Student: The target is a killer toxin Kp4 domain-containing protein from Leotiomycetes, possibly just one domain of it: MQFPLFAAAVAIFATGAVARNCKEDIYYCGYNLLSVGNYANQIQDAMAAVGRGGQDSSDVVFLCLGGSNGDIKFDEQCSGDCVDAGTDKSDHC

The starting design is a 92-residue minibinder: GLEELFRELEKYLIFLLEQAESIIDVLFALQIFGNKMNEVLDEELERMKREAGSEEEAAAAEARVEAVFKRLKRRARKLRKRKVRRLRRAAA

Predicted structure:
């Protein structure tokens, strides 16, 4: 029987942490997005889109654009610490 | 308890960052840590709420777990900054 494929499919469905989408029109610190959901790839893409590929994103502010995938956009590089404003509030520099 | 989980999660964070060899590695290491932190602390919160004998005890459990999330996020930011500085010096 070829049920190893079903076991693998079940493992794929039961991926790591429960991913959540960021909230539309809320700003997020880069470090904060990594505790919200699976944003590492989106962060990398958003940084690359503004010519900052490979740079540290932890104190960058991203805007949540919404949608089913929780798309984000680079907004601002903080000169110092990016501030976590708490649940459902926009983070800021 | 929660203090023990904090120490174990901190050890895991240090281990993940130690393995990183680039800024992009650090980003994905922190994604892995964020997922594990959420899993472990959500499970512990669920256990604490099952054992709570009142709504007040359940609310206190939520507040205590939230405080641990905040401590871990602060710790991760400090360790990330140190690791990024080391990687930049190594690349210079």
């Amino acid at each position: 029987m070829q049920f190893p494929l079903f076991a693998a499919a079940v493992a794929i469905f039961a991926t790591g942490a429960v991913a959540r989408n960021c909230k539309e029109d809320i700003y997020y610190c880069g470090y904060n997005l990594l505790s919200v959901g699976n944003y590492a790839n989106q962060i990398q893409d958003a940084m690359a889109a503004v010519g900052r590929g490979g740079q540290d994103s932890s104190d960058v502010v991203f805007l949540c654009l919404g949608g089913s995938n929780g798309d984000i956009k680079f907004d601002e590089q903080c000169s110092g610490d990016c501030v976590d404003a708490g649940t459902d509030k926009s983070d800021h520099c | 308890g929660l203090e023990e989980l904090f120490r174990e999660l901190e050890k895991y964070l240090i281990f993940l960052l130690e393995q990183a060899e680039s800024i992009i590695d650090v980003l994905f290491a922190l994604q892995i840590f964020g997922n594990k932190m959420n899993e472990v602390l959500d499970e512990e919160l669920e256990r604490m709420k099952r054992e709570a004998g009142s709504e007040e005890e359940a609310a206190a459990a939520e507040a205590r777990v939230e405080a641990v999330f905040k401590r871990l996020k602060r710790r991760a930011r400090k360790l990330r900054k140190r690791k990024v500085r080391r990687l930049r010096r190594a690349a210079a």

Where does it sit?

Tutor: Its second helix lies across target L34, A40 and I43 and the loop from G54 to D56. Its third helix presents basic side chains to the target's acidic D56, D59, D81 and D84. All structures and binding effects here are computed, and would need confirming by experiment.

Student: Suppose the binder carries F28H, K81I and V84R. Does it bind more poorly?

Tutor: Yes, far more poorly in the prediction than the parent, meaning the best design so far. In the parent, F28 rests on target A40 and N41, K81 forms a salt bridge with target D81, and V84 meets target D56. The variant has no reliable placement, and the blame cannot be divided among the replacements.

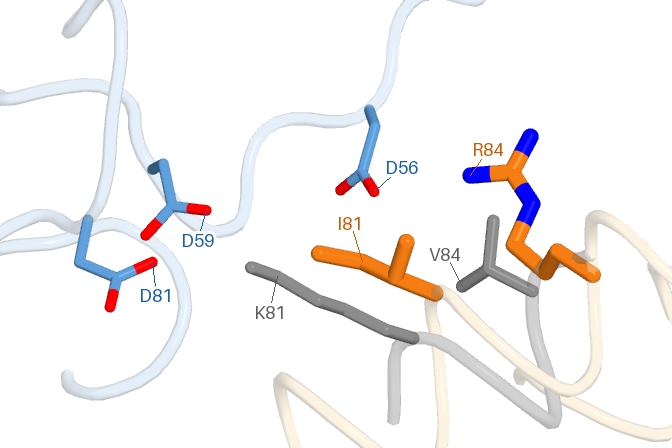
Binder V84R and K81I beside target D56, D59 and D81, with old side chains gray, new ones orange and target residues blue. In every panel, a dashed line is a polar contact in that particular model; the description keeps to bonds found in a majority of the models.

Student: Briefly, what does L27A do to binding?

Tutor: It greatly impairs predicted binding. Binder L27 nestles against target L34, A40 and I43, whereas alanine only grazes the first two. Binder Q31 also loses hydrogen bonds to the backbone of target L34 and G37. A methyl group is probably too small to cover this hydrophobic patch.

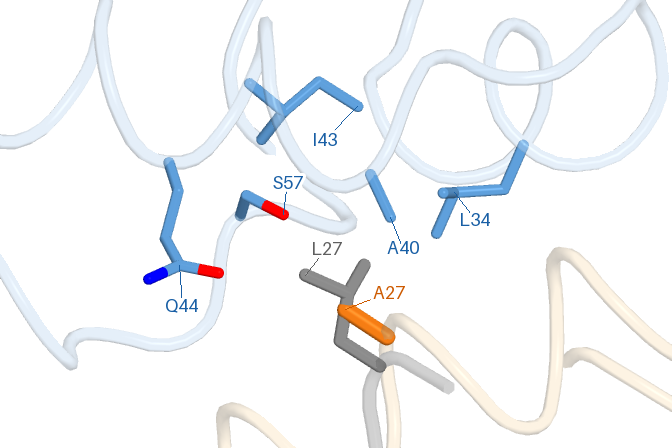
Binder L27A with target L34, A40 and I43.

Student: Which way does R77N shift affinity?

Tutor: Downward; predicted affinity drops. Asparagine keeps the arginine's contact with target Y31 but loses its salt bridges to target D59 and D81, and binder Q31 loses some backbone bonds. A short, neutral side chain seems a poor match for these acids.

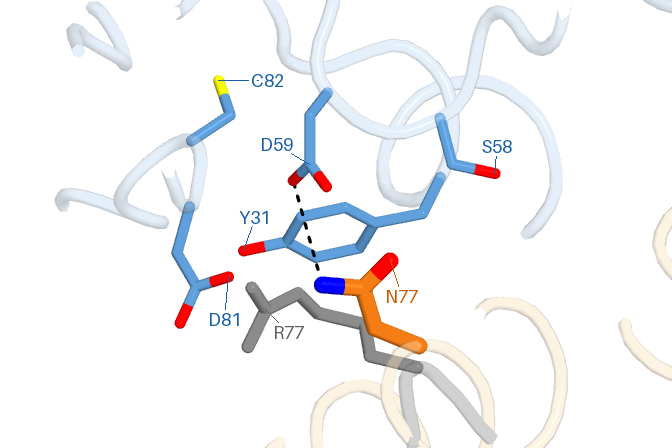
Binder R77N near target Y31, D59 and D81.

Student: Is the effect of R80M positive, negative or null?

Tutor: Strongly negative, as modelled. Binder R80 pairs with target D56, hydrogen-bonds to target S57 and leans on target S58. The variant cannot be placed with confidence. Methionine is long but lacks arginine's charge and hydrogen-bond donors, which likely matter here.

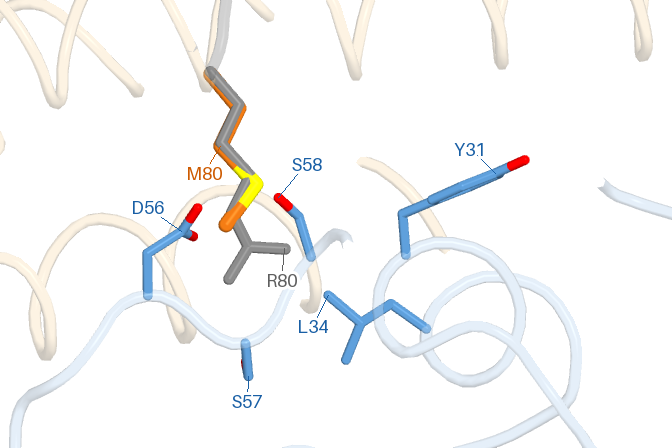
Binder R80M laid onto the parent's pose, by target D56, S57 and S58.

Student: Suppose R77F, R80Q and R88K are present. Is it a poorer binder?

Tutor: Yes, it is predicted to be poorer. Binder F77 lies against target Y31 and D81 without the former salt bridges. Q80 hydrogen-bonds to target S58 but has no charge to pair with target D56, and K88 loses a faint touch on that same acid. The binder also shifts. Lost charge pairing is a plausible cause, though no replacement is isolated here.

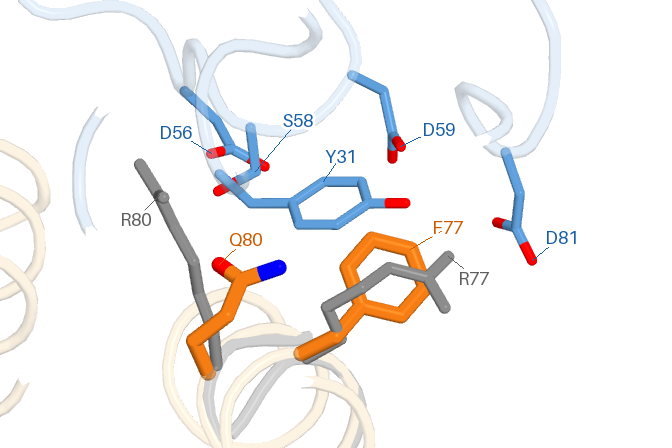
Binder R77F and R80Q near target Y31, D56, S58 and D81, with the parent laid onto the new pose.

Student: In short, how do L27A, E55A and K73Q affect binding?

Tutor: They severely impair computed binding, leaving no dependable pose. In the parent, L27 covers the hydrophobic patch, K73 bonds to target N32 and D84, and E55 has no lasting contact. L27A is very damaging alone, so this trial says little about the other two.

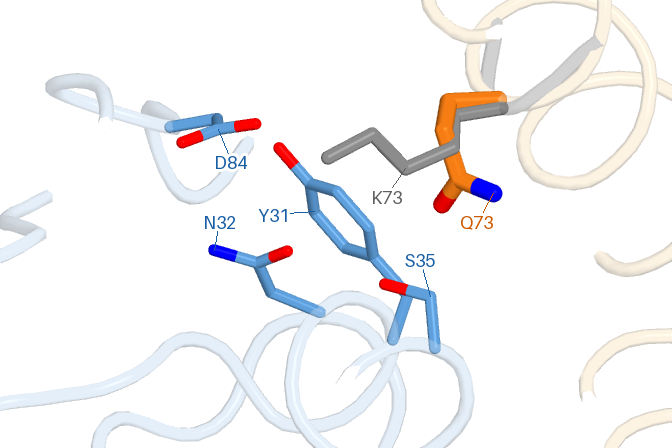
Binder K73Q laid onto the parent's pose, near target N32 and D84.

Student: Predict the direction in which G34A moves affinity.

Tutor: Upward; affinity is expected to rise. Binder G34 hardly reaches target L34, while alanine's methyl group settles against it. Binder R80 also moves its hydrogen bond from target S57 to S58. The added packing probably helps, as may alanine's greater preference for helices. This variant becomes the parent.

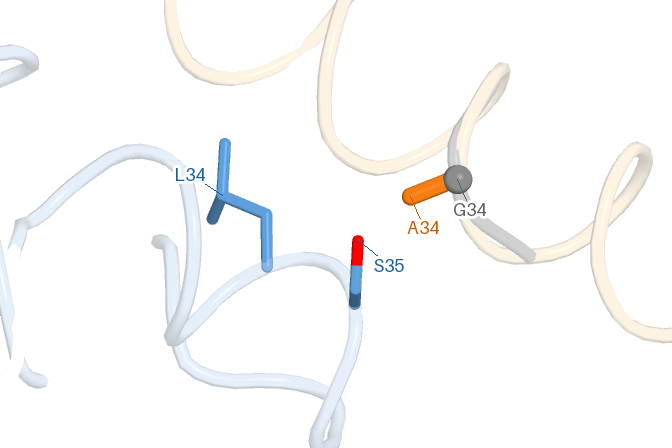
Binder G34A by target L34 and S35, with the earlier binder laid onto the new pose.

Student: Is L27I positive, negative or null for affinity?

Tutor: Negative, by a wide predicted margin. Isoleucine still meets target L34, A40 and I43, and adds Q44, so the contacts do not explain the drop. Its branch next to the backbone may suit the helix or the patch less well.

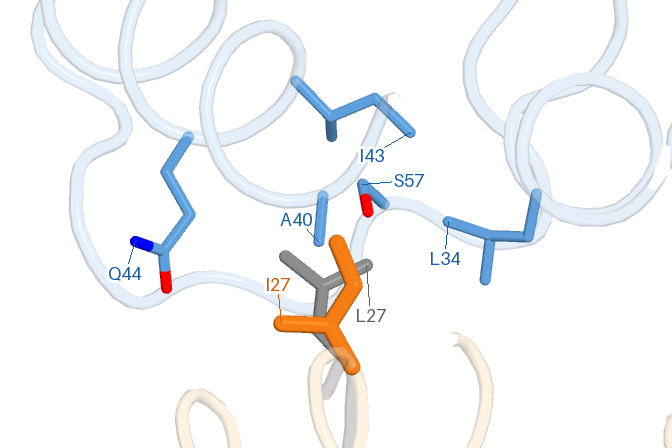
Binder L27I among target L34, A40, I43 and Q44.

Student: Suppose it is L27F instead. Does binding suffer?

Tutor: Yes, it is modelled as much weaker. Leucine's fit against target L34, A40 and I43 gives way to an uncertain pose. Phenylalanine is hydrophobic too, but its rigid ring may be too bulky here.

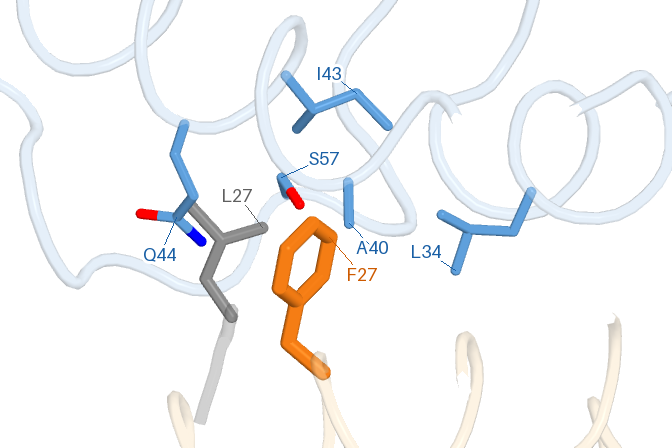
Binder L27F facing target L34, A40 and I43.

Student: Briefly, L27Y, N38Y and R77P together?

Tutor: They greatly impair predicted binding, and no trustworthy pose emerges. In the parent, L27 occupies the patch, N38 bonds to the backbone of target S35, and R77 lies on target Y31. The rings could crowd the interface and proline could disrupt the third helix, but these effects cannot be separated.

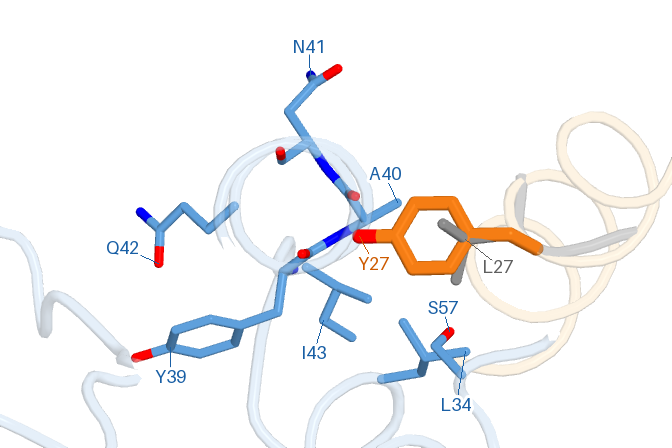
Binder L27Y laid onto the parent's pose, among target L34, A40 and I43.

Student: In which direction does L27V take affinity?

Tutor: Steeply downward, by the prediction. Valine retains leucine's contacts with target L34 and A40 but loses I43. Since isoleucine reaches that residue and also fares badly, leucine's shape probably matters as well as its length.

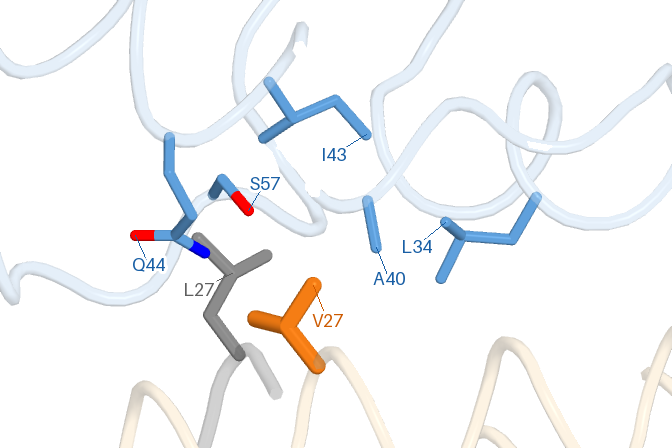
Binder L27V beside target L34, A40 and I43.

Student: Is the combined effect of A20P, I24T and I32R positive, negative or null?

Tutor: Positive for computed affinity. Binder positions 20, in a loop, and 32, in the second helix, have no persistent target contact before or after. T24 only brushes target Q44 and G54, where isoleucine sits snugly. The pose shifts, binder F28 gains contact with target Q44, and binder R80 returns from target S58 to S57. Better seating may explain the gain, but no single replacement earns the credit. All three join G34A in the parent.

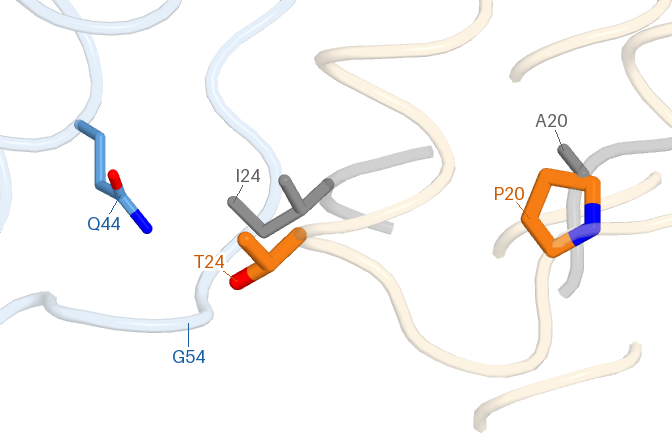
Binder I24T and A20P, with target Q44 and G54.

Student: Suppose K49V is added. Is the binder poorer?

Tutor: No, it is predicted to be about as good. Neither lysine nor valine at this second-helix position engages the target steadily, which fits the result. The parent keeps K49.

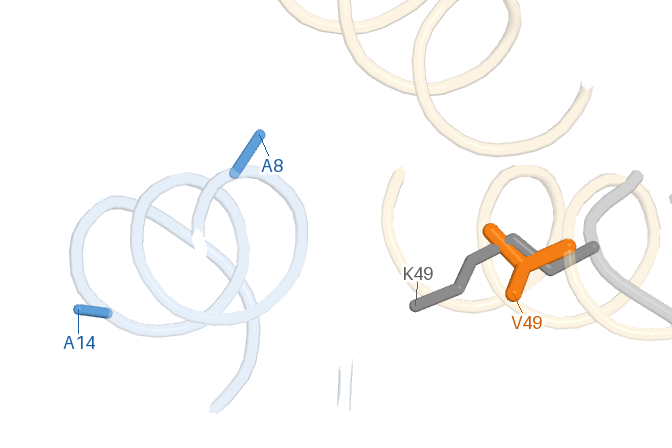
Binder K49V, with target A8 and A14.

Student: F28N and binding?

Tutor: It impairs modelled binding. The binder's phenyl ring spreads over target A40, N41 and Q44. Asparagine offers just a hydrogen bond to the last of these, and the pose moves. That bond apparently cannot make up for the lost surface.

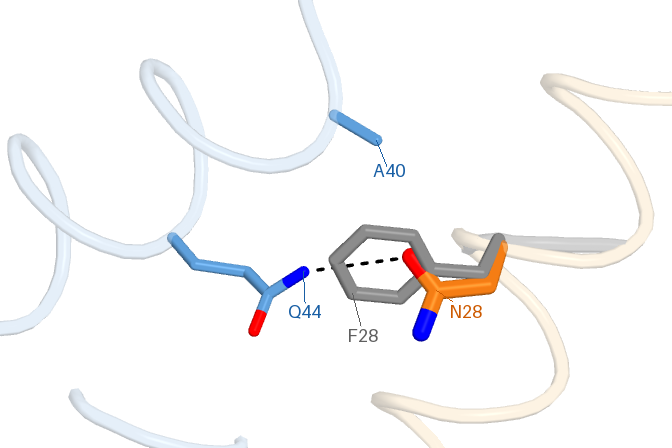
Binder F28N by target A40 and Q44, with the parent laid onto the new pose.

Student: Which way do F28W, E46K and K81S shift affinity?

Tutor: Far downward, in the prediction. Binder W28 keeps the ring's contacts and adds a hydrogen bond to target Q44, while position 46 has no stable contact either way. Binder S81 loses the salt bridge to target D81, the pose shifts, and binder R80 lets go of target S57. The lost charge pair or the larger ring could be responsible, and E46K cannot be excluded.

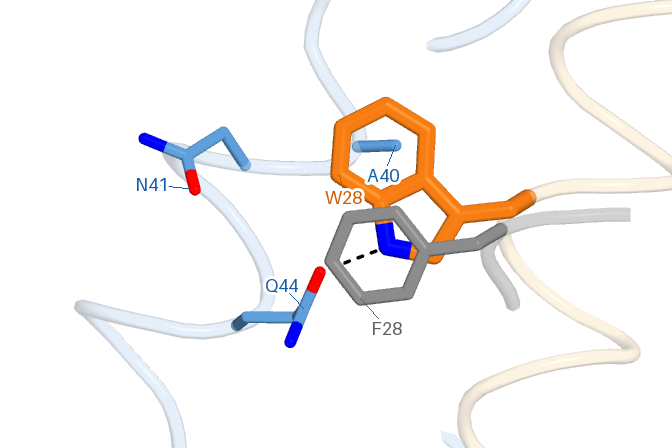
Binder F28W with target A40, N41 and Q44.

Student: Is the effect of L27H positive, negative or null?

Tutor: Heavily negative, as computed. Histidine contacts target A40 and I43 and hydrogen-bonds to the A40 backbone, but loses target L34. Binder R80 also loses its bond to target S57. A polar ring seems a poor substitute for leucine on this greasy surface.

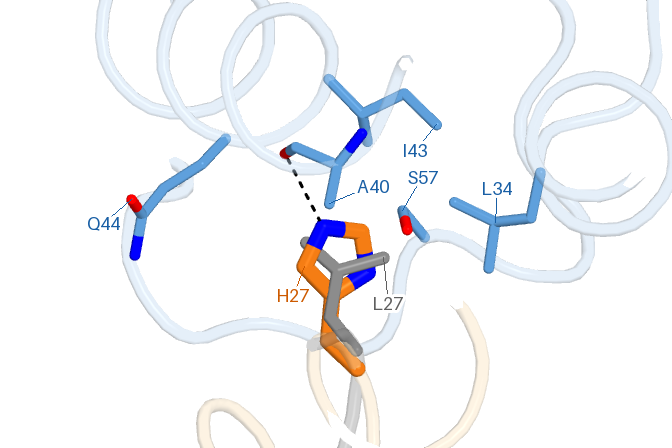
Binder L27H near target L34, A40 and I43.

Student: Suppose T24N, Q31M and D42N are present. Does it bind less well?

Tutor: Yes, far less well by prediction, with no credible pose. In the parent, T24 skims target Q44 and G54, and D42 skims target G16 and A17. Binder Q31, however, hydrogen-bonds to the backbone of target L34, G37, Y39 and A40. Methionine has no side-chain amide to do that, making Q31M the likeliest cause, though it is not tested alone.

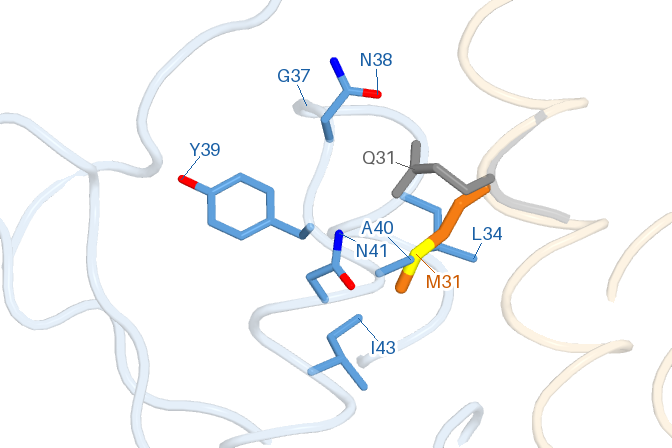
Binder Q31M laid onto the parent's pose, among target L34, G37, Y39 and A40.

Student: Briefly, what does A34E do to binding?

Tutor: It has no clear predicted effect. Glutamate keeps the contact with target L34 and adds packing and a hydrogen bond with target S35. Meanwhile binder N38 loses its bond to that serine's backbone, and binder K73 its salt bridge to target D84. Gains and losses may cancel, and the parent keeps alanine.

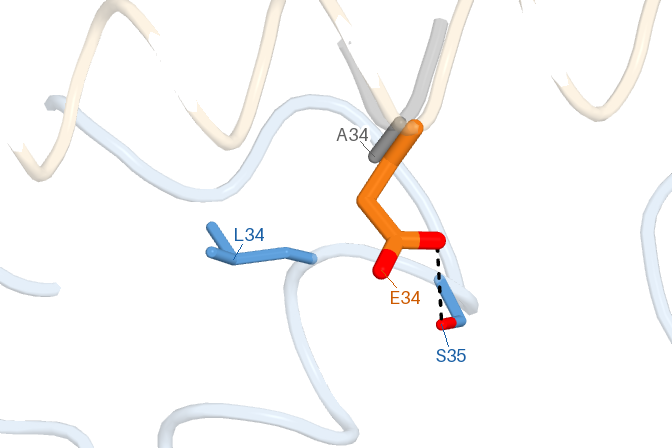
Binder A34E beside target L34 and S35.

Student: Predict how Q31R, M37F and F69Y shift affinity.

Tutor: Downward; expected affinity falls sharply. Binder R31 still touches target N38 and A40 but makes none of glutamine's backbone bonds. Binder position 37 still only grazes target S35, and position 69 trades a glancing contact with target S35 for one with target R20. Binder I23, A34 and N38 also lose contacts. Arginine may be too long for glutamine's niche, although the other replacements could contribute.

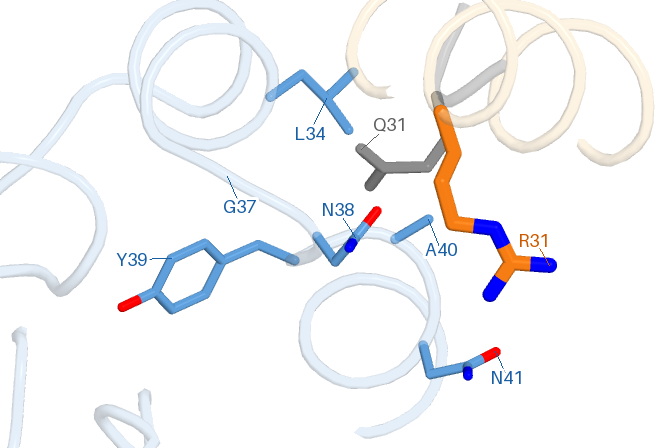
Binder Q31R with target L34, G37, N38, Y39 and A40.

Student: Which design is best overall?

Tutor: The one carrying A20P, I24T, I32R and G34A, which has a confidently modelled interface and is predicted to bind far better than the start: GLEELFRELEKYLIFLLEQPESITDVLFALQRFANKMNEVLDEELERMKREAGSEEEAAAAEARVEAVFKRLKRRARKLRKRKVRRLRRAAA

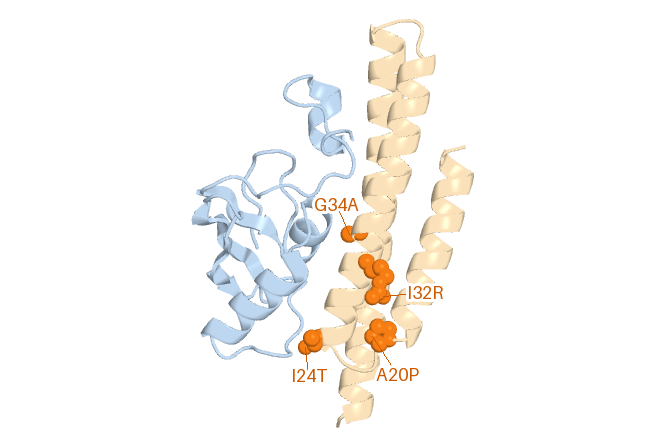
The whole final complex, with the target pale blue, the binder pale orange and side chains that differ from the start as orange spheres.

Student: What does this target want from a binder?

Tutor: On the binder's second helix, the predictions favor leucine at 27 against target L34, A40 and I43, phenylalanine at 28 across target A40, N41 and Q44, and alanine over glycine at 34. They also appear to favor glutamine at 31, whose amide bonds to the target's backbone, though that evidence comes from combined replacements. Binder I23, N35 and N38 supply flanking contacts.

On the third helix, they favor long, positive side chains facing the target's acids, most clearly R77 and R80, with less direct support for K73 and K81.

They disfavor neutralizing those arginines, exchanging the ring at 28 for a small polar group, and putting a smaller, beta-branched or aromatic side chain at 27. At binder positions 27 and 28, a new hydrogen bond does not appear to repay the loss of well-fitted packing.